The target was the J domain of human DnaJ homolog subfamily C member 21. The site was a mostly helical surface, with one loop histidine, that mixed charged side chains with exposed hydrophobic ones.

Target sequence: CHYEALGVRRDASEEELKKAYRKLALKWHPDKNLDNAAEAAEQFKLIQAAYDVLSDPQERAWYDNHR

The binder was an antibody Fv, starting from: VH: EVQLVQSGAEVKKPGSSVKVSCKASGGSFDDYAFSWVRQAPGQGLEWMGGIAPFFGTTNYAQKFQGRVTITADESTSTAYMELSSLRSEDTAVYYCARADTVLLQGFDSWGQGTLVTVSS VL: NFMLTQPHSVSESPGKTVTISCTRSSGNIGSVYVYWYQQRPGSAPTTVIYRDNKRPSGVPDRFSGSIDSSSNSASLTISGLKTEDEADYYCQSYDASTMVLVFGGGTKLTVL

Here is the predicted structure of the unmutated complex.
């Protein structure tokens, strides 16, 4: 679930989504994950995929209606 | 819409330095990372390095470490690349490119290119 | 650290389908993103595929990208080939730990 991937509620605002995305991008940044780089890269892909869908109003509406 | 507009062509002597600018319009400057990629005549694309303003980090290709400096000025939405100790083999078109995320991973937009010619 | 290997050239007839491969020499290609760029002679590169399989606005849906983890490779597929597709194509990825970006050597596509 994309909302779970970002750690936000389903009614999250666009502002809340951006803040959650930026927080997770900091968490999984390569400089903070030197001993688990492959896992961090995978986690970044997951948060990016979730943000791609949820940050676009049309994509988000589709996702909410078909999940 | 994102536009990346680079400074004009330069002719330089060996041993000198060049500084190329890349002004970005569209979107928040902090939302994206920026890279510099060069292409010598008849050759492929070569990544030089990049900057991620949100994290305050820079990364350089090993080949250019010590000769290249990449900076950003958030107030003008402009990234810069300076290459020092120029040689004739540094003759190339230099592109700036904007990443599609906050990380230096790949690019969704490219500048028009800046030809730098190094000749004696 | 690693290399991305592409065929030097490929050719195919208009209306047909071509696939350009991009093989990573070490590390798992599936844990990172792959990008594809088109460059026509005398022009700046443009992005035709980002983050493995996504198309920027304005790129026709006949362009597609895919990842094959078992062969550690990425592919750019262009269906319904048009003469305007004749260009150089570069794949690009990165090292997850160092964030060093790596380009493939490029593939010249000829549409006969």
């Amino acid at each position: 679930c994309h909302y779970e991937a970002l750690g936000v509620r389903r009614d999250a605002s666009e502002e809340e989504l951006k803040k959650a995305y930026r927080k997770l991008a900091l968490k999984w940044h390569p400089d903070k994950n030197l001993d688990n780089a492959a896992e961090a890269a995978e986690q970044f892909k997951l948060i990016q995929a979730a943000y791609d869908v949820l940050s676009d109003p049309q994509e988000r509406a589709w996702y909410d209606n078909h999940r | 819409e994102v536009q990346l507009v680079q400074s004009g062509a330069e002719v330089k002597k060996p041993g000198s330095s060049v500084k190329v600018s890349c002004k970005a319009s569209g979107g928040s400057f902090d939302d994206y990372a920026f890279s510099w990629v060069r292409q010598a005549p008849g050759q492929g694309l070569e990544w030089m390095g990049g900057i991620a303003p949100f994290f305050g980090t820079t990364n350089y290709a090993q080949k250019f470490q010590g000769r290249v400096t990449i900076t950003a000025d958030e107030s003008t939405s402009t990234a810069y690349m300076e290459l020092s100790s120029l040689r004739s083999e540094d003759t190339a078109v230099y592109y700036c490119a904007r990443a599609d995320t906050v990380l230096l991973q790949g690019f969704d937009s490219w500048g028009q290119g800046t030809l730098v010619t190094v000749s004696s | 650290n690693f290399m991305l290997t592409q065929p030097h050239s490929v050719s195919e007839s208009p209306g047909k389908t071509v696939t350009i491969s991009c093989t990573r020499s070490s590390g798992n290609i599936g844990s990172v993103y792959v990008y594809w760029y088109q460059q026509r002679p005398g022009s700046a590169p443009t992005t035709v595929i980002y983050r493995d399989n996504k198309r920027p606005s304005g790129v026709p849906d006949r362009f597609s990208g895919s990842i094959d983890s078992s062969s550690n490779s990425a592919s750019l597929t262009i269906s319904g080939l048009k003469t305007e597709d004749e260009a150089d194509y570069y794949c690009q990825s990165y090292d997850a730990s160092t964030m060093v970006l790596v380009f493939g050597g490029g593939t010249k596509l000829t549409v006969l």

Every binding outcome here, like every structure, came from prediction rather than measurement. Numbering runs sequentially along each chain and follows no antibody scheme. Binder residues are marked heavy-chain or light-chain, and unmarked residues belong to the target. Each trial was compared with the baseline, the best design up to that point.

Trial 1 made heavy-chain V102M in CDR-H3, where the valine only grazed Tyr21, Ala25 and Phe44. Predicted binding was essentially unchanged, so the starting design stayed. The methionine rested against Tyr21 and Arg22, while heavy-chain Gln105 lost contact with Phe44. The gain and the loss may have offset each other.

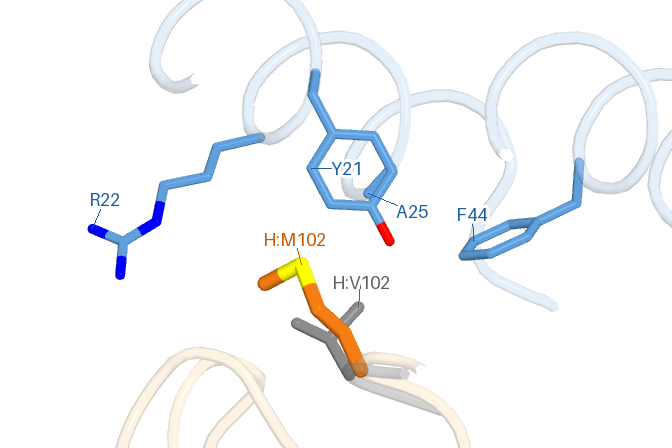
Heavy-chain V102M beside Tyr21, Arg22, Ala25 and Phe44, with the old side chain gray, the new one orange and target residues blue. Each close-up shows one of several predicted models, with close polar atoms joined by dashes; the discussion ignores those that don't recur across predictions.

In trial 2, heavy-chain D31E lengthened a CDR-H1 aspartate that formed salt bridges with Lys18 and Arg22. Predicted binding remained about level, and the aspartate was retained. Glutamate packed against Lys18 and kept that bridge, but gave up the one to Arg22. Preserving a negative charge by this basic patch was apparently enough.

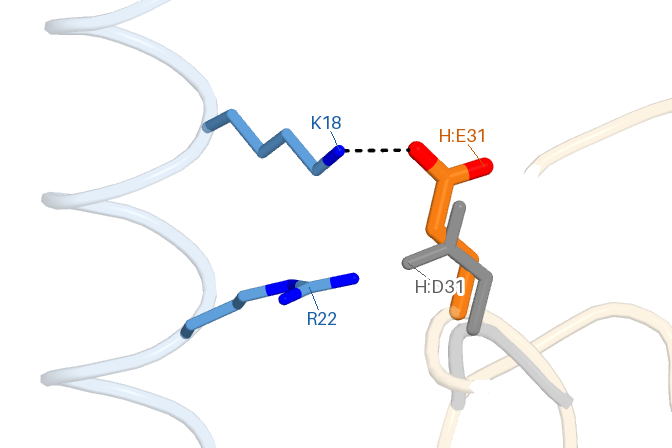
Heavy-chain D31E with target Lys18 and Arg22.

Trial 3 paired heavy-chain T101S in CDR-H3 with light-chain S31I in CDR-L1. The threonine had packed against Phe44 and Gln48, and the serine against Glu42. Predicted binding improved, and both mutations entered the baseline. Heavy-chain Ser101 only brushed Tyr21 and Gln48, and heavy-chain Gln105 lost its packing on Phe44, but light-chain Ile31 reached Ala38 as well as Glu42. That added nonpolar contact was a plausible contributor, though this trial could not separate the two mutations.

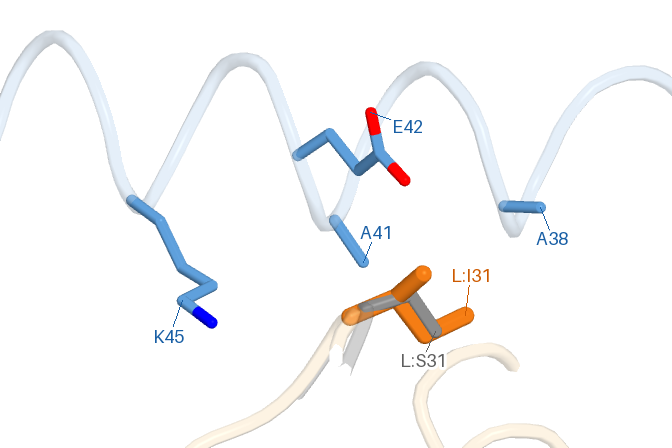
Light-chain S31I with target Ala38, Ala41, Glu42 and Lys45.

Trial 4 combined heavy-chain F54M and L103V. The CDR-H2 phenylalanine had lain against Arg22 and Leu26, and the CDR-H3 leucine against Phe44. The pair reduced predicted binding and was dropped. Valine still touched Phe44, but methionine kept only Arg22, and heavy-chain Val102 came away from Tyr21. New hydrogen bonds from heavy-chain Ser101 to Tyr21 and Gln48 seemingly could not make up for the thinner hydrophobic packing. Either mutation could have been responsible.

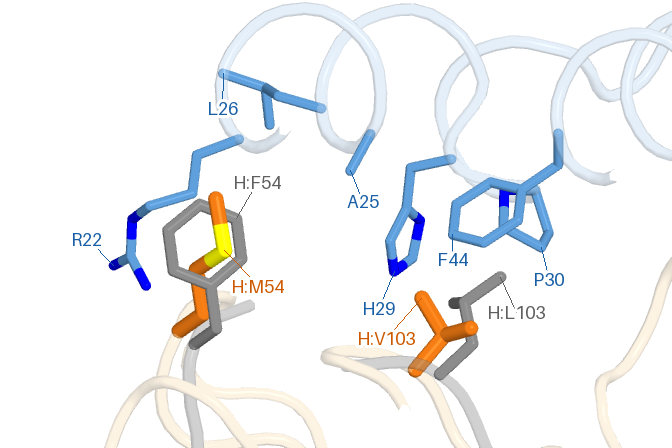
Heavy-chain F54M and L103V with target Arg22, Ala25, Leu26, His29, Pro30 and Phe44.

Trial 5 changed the same Phe44-contacting leucine alone, with heavy-chain L103I. There was no appreciable change in predicted binding, and the baseline stood. Isoleucine also packed against Phe44, so one aliphatic side chain appeared to stand in for the other in this background. Contacts gained elsewhere, including light-chain Met99 against His29, brought no evident benefit.

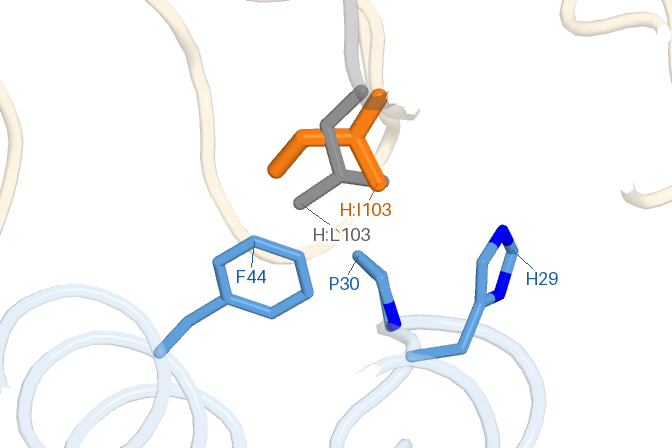
Heavy-chain L103I with target His29, Pro30 and Phe44.

Trial 6 was light-chain Y33Q, at a CDR-L1 tyrosine that packed against Lys45 and hydrogen-bonded to its backbone. Predicted binding improved greatly, making this the new baseline. Glutamine kept the packing without the hydrogen bond, and light-chain Ile31 lost touch with Glu42. The contacts did not explain the gain, although the aromatic ring may have been too bulky to sit comfortably beside Lys45.

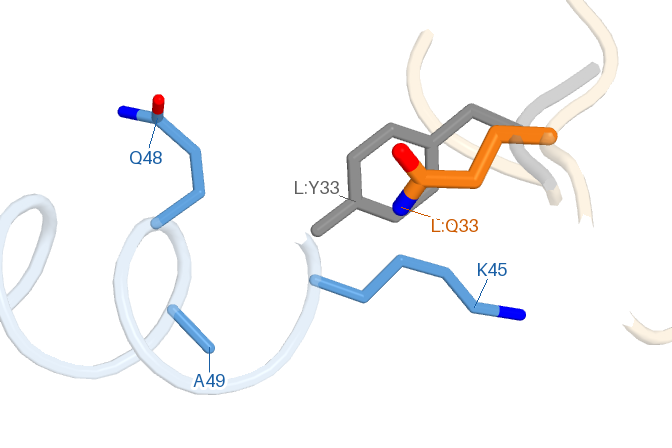
Light-chain Y33Q with target Lys45, Gln48 and Ala49.

Trial 7 brought together heavy-chain L103I, heavy-chain Q105W and light-chain Q33L. In the baseline, the leucine touched Pro30 and Phe44, the CDR-H3 glutamine just reached Phe44, and the light-chain glutamine lay against Lys45. Predicted binding improved, and all three were carried forward. The isoleucine and new leucine kept their predecessors' partners, while tryptophan spread across Phe44, Lys45 and Gln48. Heavy-chain Phe55 also reached Phe44, and heavy-chain Ser101 hydrogen-bonded to Tyr21 and Gln48. Fuller burial of Phe44 and the aliphatic stem of Lys45 was a likely reason, but the credit belonged to the set.

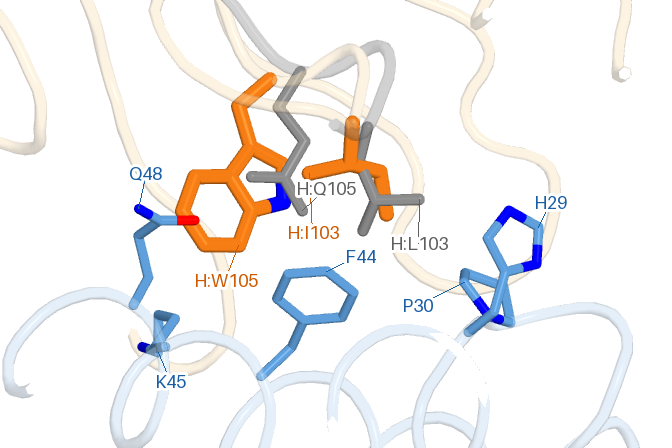
Heavy-chain L103I and Q105W with target His29, Pro30, Phe44, Lys45 and Gln48.

In trial 8, light-chain L33W replaced the leucine lying against Lys45. Predicted binding was sharply reduced, so leucine stayed. The tryptophan touched both Lys45 and Gln48, and some contacts appeared elsewhere, but heavy-chain Ser101 lost both hydrogen bonds and heavy-chain Phe55 left Phe44. Together with the earlier tyrosine result, this suggested that a large ring here disturbed the fit of the surrounding interface.

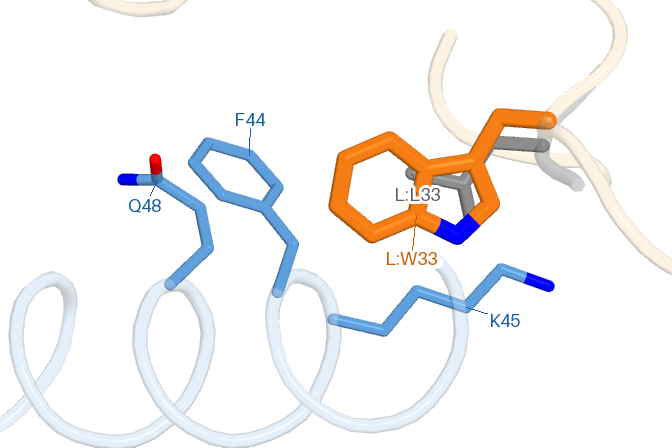
Light-chain L33W with target Phe44, Lys45 and Gln48.

Trial 9 tested heavy-chain D31Y at the aspartate bridging Lys18 and Arg22. It strongly reduced predicted binding and was not kept. Tyrosine packed against Tyr21 and hydrogen-bonded to it, but both salt bridges vanished, and heavy-chain Ser101 and Val102 lost their own contacts with Tyr21. Since glutamate had been tolerated, the missing charge probably mattered, perhaps along with competition for Tyr21.

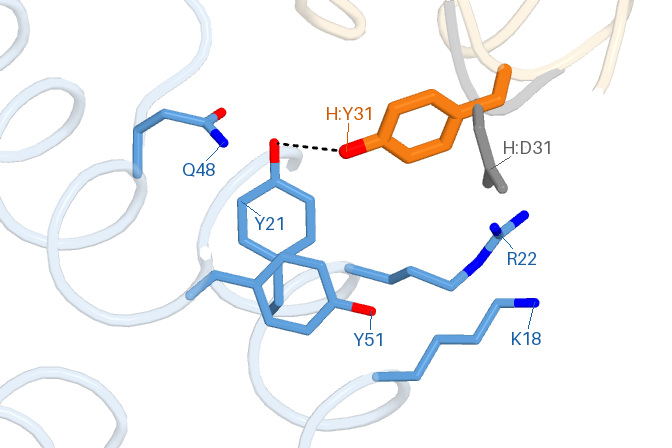
Heavy-chain D31Y with target Lys18, Tyr21, Arg22, Gln48 and Tyr51.

Trial 10 joined heavy-chain W105E to light-chain I31S. The tryptophan had covered Phe44, Lys45 and Gln48, and the isoleucine touched Ala38 and Glu42 in this baseline. Predicted binding was greatly reduced, and neither mutation was retained. The antibody could not be placed reliably on the target, leaving no new contacts to interpret. Stripping nonpolar surface from two loops at once was a reasonable suspect.

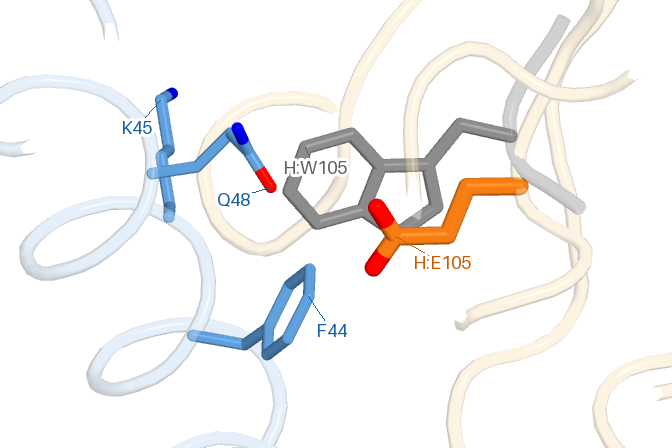
Heavy-chain W105E with target Phe44, Lys45 and Gln48.

Trial 11 made heavy-chain F54P with light-chain I31N and L33Q. The phenylalanine had contacted Arg22 and Leu26, the isoleucine Ala38 and Glu42, and the leucine Lys45. A large reduction in predicted binding left the baseline in place. No dependable bound arrangement emerged. Three hydrophobic contact residues had been replaced, and proline might also have reshaped CDR-H2, but these effects could not be disentangled.

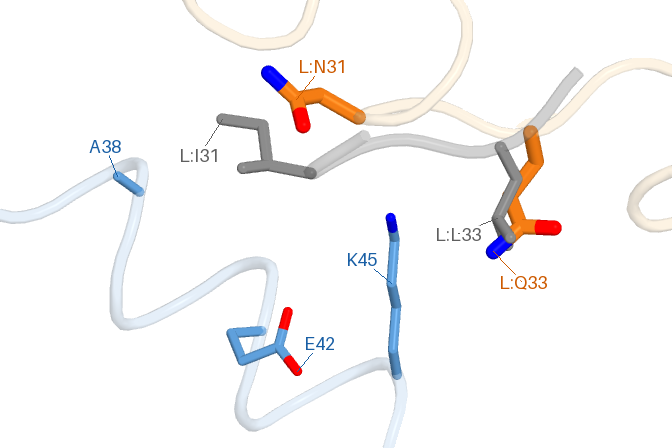
Light-chain I31N and L33Q with target Ala38, Glu42 and Lys45.

Trial 12 comprised heavy-chain D30Q and V102W plus light-chain L33Y. The CDR-H1 aspartate had formed a salt bridge with Arg22, while the valine touched Tyr21 and the leucine Lys45. Predicted binding was much reduced, and the set was discarded. The modelled complex was too uncertain to read. Loss of an acidic partner for Arg22 and crowding by the two new rings were both possible causes.

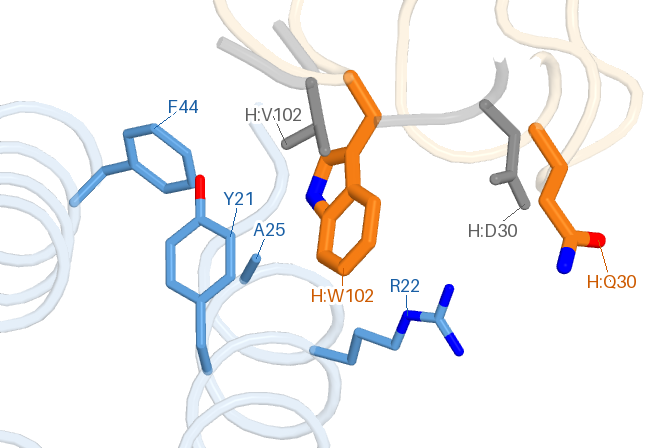
Heavy-chain D30Q and V102W with target Tyr21, Arg22, Ala25 and Phe44.

In trial 13, heavy-chain I103L restored leucine where isoleucine packed against Pro30 and Phe44. Predicted binding was reduced, so isoleucine remained. Leucine touched the same two residues, but heavy-chain Ser101 lost its hydrogen bond to Tyr21 and heavy-chain Val102 picked up Phe44. The two isomers had been interchangeable in trial 5, so the preference seemed to depend on context. Beta branching may have suited the loop once heavy-chain Trp105 was nearby.

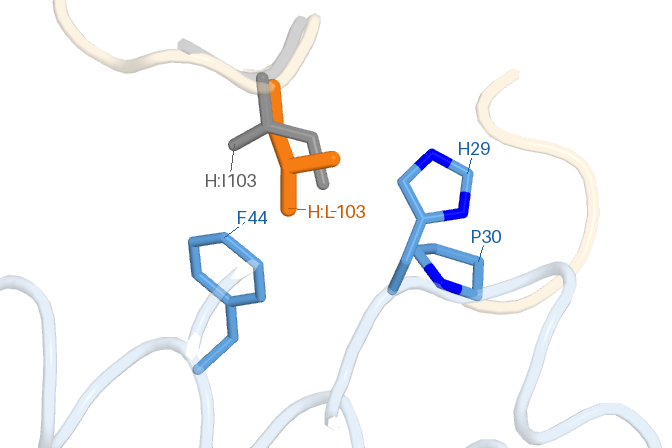
Heavy-chain I103L with target His29, Pro30 and Phe44.

Trial 14 applied light-chain I31S alone, at the isoleucine contacting Ala38 and Glu42. This reduced predicted binding and was not adopted. Serine made only glancing contact with Ala41, Glu42 and Lys45, and the other contacts held. The comparison isolated a contribution from the isoleucine, most likely its ability to reach the helix and cover the small nonpolar Ala38.

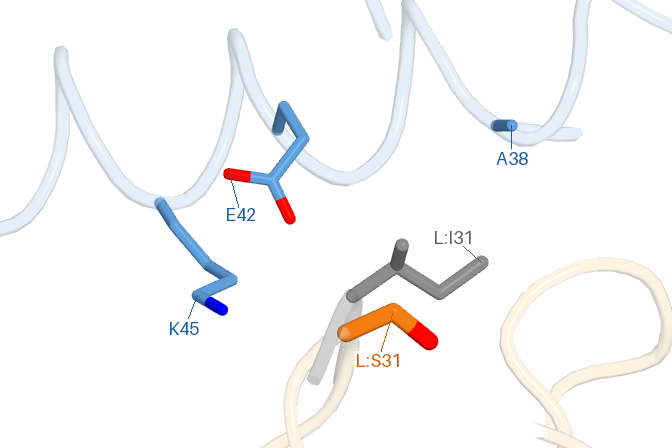
Light-chain I31S with target Ala38, Glu42 and Lys45.

Trial 15 combined heavy-chain W105E with light-chain L33Y and V100G. The tryptophan had spanned Phe44, Lys45 and Gln48, the leucine had touched Lys45, and the CDR-L3 valine had no consistent target contact. Predicted binding was severely reduced, and the baseline was kept. There was no trustworthy docking from which to assign blame. Losing the tryptophan's coverage and returning a ring beside Lys45 could both have hurt, while glycine might have loosened its loop.

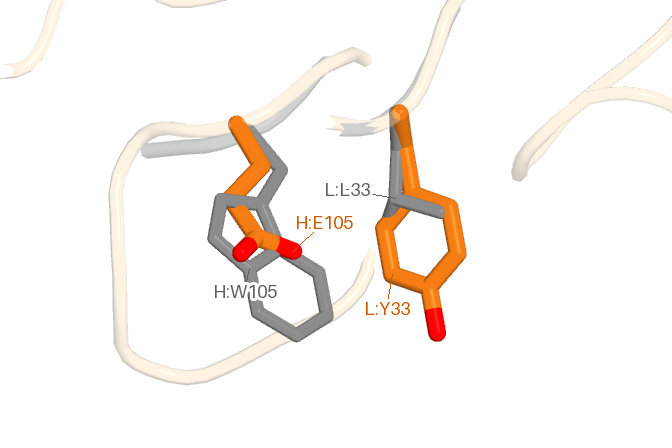
Heavy-chain W105E and light-chain L33Y, with the old binder laid onto the new pose and no target residue close enough to draw.

In trial 16, heavy-chain F54Y added a hydroxyl to the ring resting on Arg22 and Leu26. The result was a steep reduction in predicted binding, and phenylalanine stayed. Tyrosine held Arg22 but lost Leu26, as methionine had. Contacts also shifted farther away: heavy-chain Phe55 left Phe44, and heavy-chain Ser101 traded its hydrogen bonds for packing on Phe44. The hydroxyl may have been hard to accommodate in this nonpolar contact, nudging the antibody into a poorer fit.

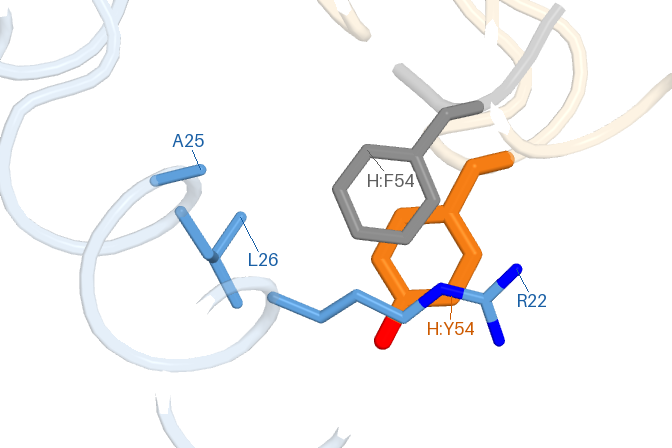
Heavy-chain F54Y with target Arg22, Ala25 and Leu26.

Trial 17 paired heavy-chain W105T with light-chain M99E. The tryptophan had lain over Phe44, Lys45 and Gln48, and the CDR-L3 methionine against Pro30. Predicted binding was reduced by a wide margin, and neither mutation was kept. Glutamate still touched Pro30 and added a hydrogen bond to His29, but threonine made no lasting contact. Heavy-chain Phe55 also lost Phe44, and heavy-chain Ile103 lost Pro30. A loosened hydrophobic cluster was the likely explanation, though the new charge could have contributed.

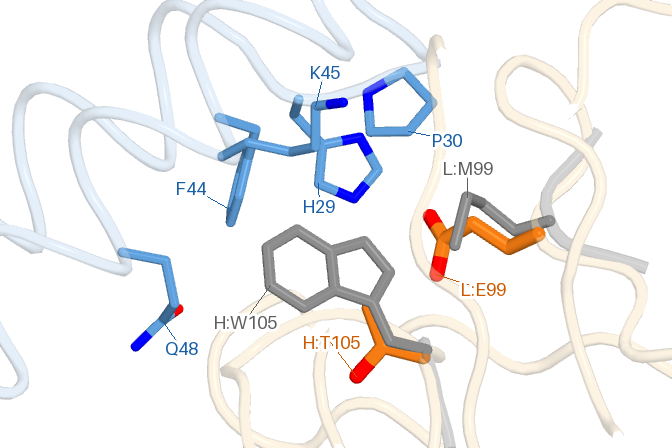
Heavy-chain W105T and light-chain M99E with target His29, Pro30, Phe44, Lys45 and Gln48.

The best design overall was the one from trial 7, with predicted binding greatly improved over the start and a confidently modelled interface. It carried heavy-chain T101S, L103I and Q105W with light-chain S31I and Y33L.

Its sequence was: VH: EVQLVQSGAEVKKPGSSVKVSCKASGGSFDDYAFSWVRQAPGQGLEWMGGIAPFFGTTNYAQKFQGRVTITADESTSTAYMELSSLRSEDTAVYYCARADSVILWGFDSWGQGTLVTVSS VL: NFMLTQPHSVSESPGKTVTISCTRSSGNIGIVLVYWYQQRPGSAPTTVIYRDNKRPSGVPDRFSGSIDSSSNSASLTISGLKTEDEADYYCQSYDASTMVLVFGGGTKLTVL

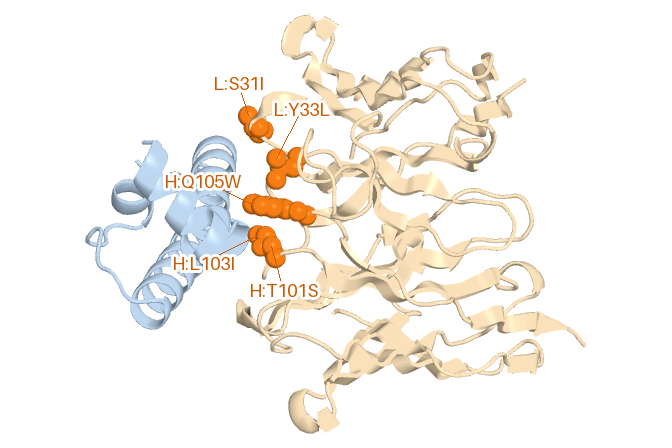
The whole final complex, with the target pale blue, the binder pale orange and the side chains that differ from the start as orange spheres.

For this target, the predictions favored a hydrophobic center around Phe44, built from heavy-chain Phe55, Ile103 and Trp105, with light-chain Met99 against Pro30. Isoleucine was preferred to leucine at heavy-chain position 103 in the final setting. Every variant that replaced the tryptophan fared far worse, although each carried other mutations too. Beside this center, the small heavy-chain Ser101 hydrogen-bonded to Tyr21 and Gln48, but its contribution was never tested alone.

Toward the edges, the predictions favored acidic residues facing Lys18 and Arg22, most clearly aspartate or glutamate at heavy-chain position 31, with weaker evidence for heavy-chain Asp30. They also favored phenylalanine at heavy-chain position 54 against Arg22 and Leu26, isoleucine at light-chain position 31 against Ala38 and Glu42, and a medium-sized, nonaromatic residue such as leucine or glutamine at light-chain position 33 against Lys45. The salt bridge from light-chain Arg51 to Asp52 and the backbone hydrogen bond from light-chain Gly30 to Lys45 appeared in both the starting and final designs but went untested.

The changes to avoid, according to the predictions, were a large ring at light-chain position 33, tyrosine at heavy-chain position 31 or 54, and small or polar replacements for the main hydrophobic contact residues. An extra local contact was a poor guide to predicted binding when it came at the expense of contacts elsewhere.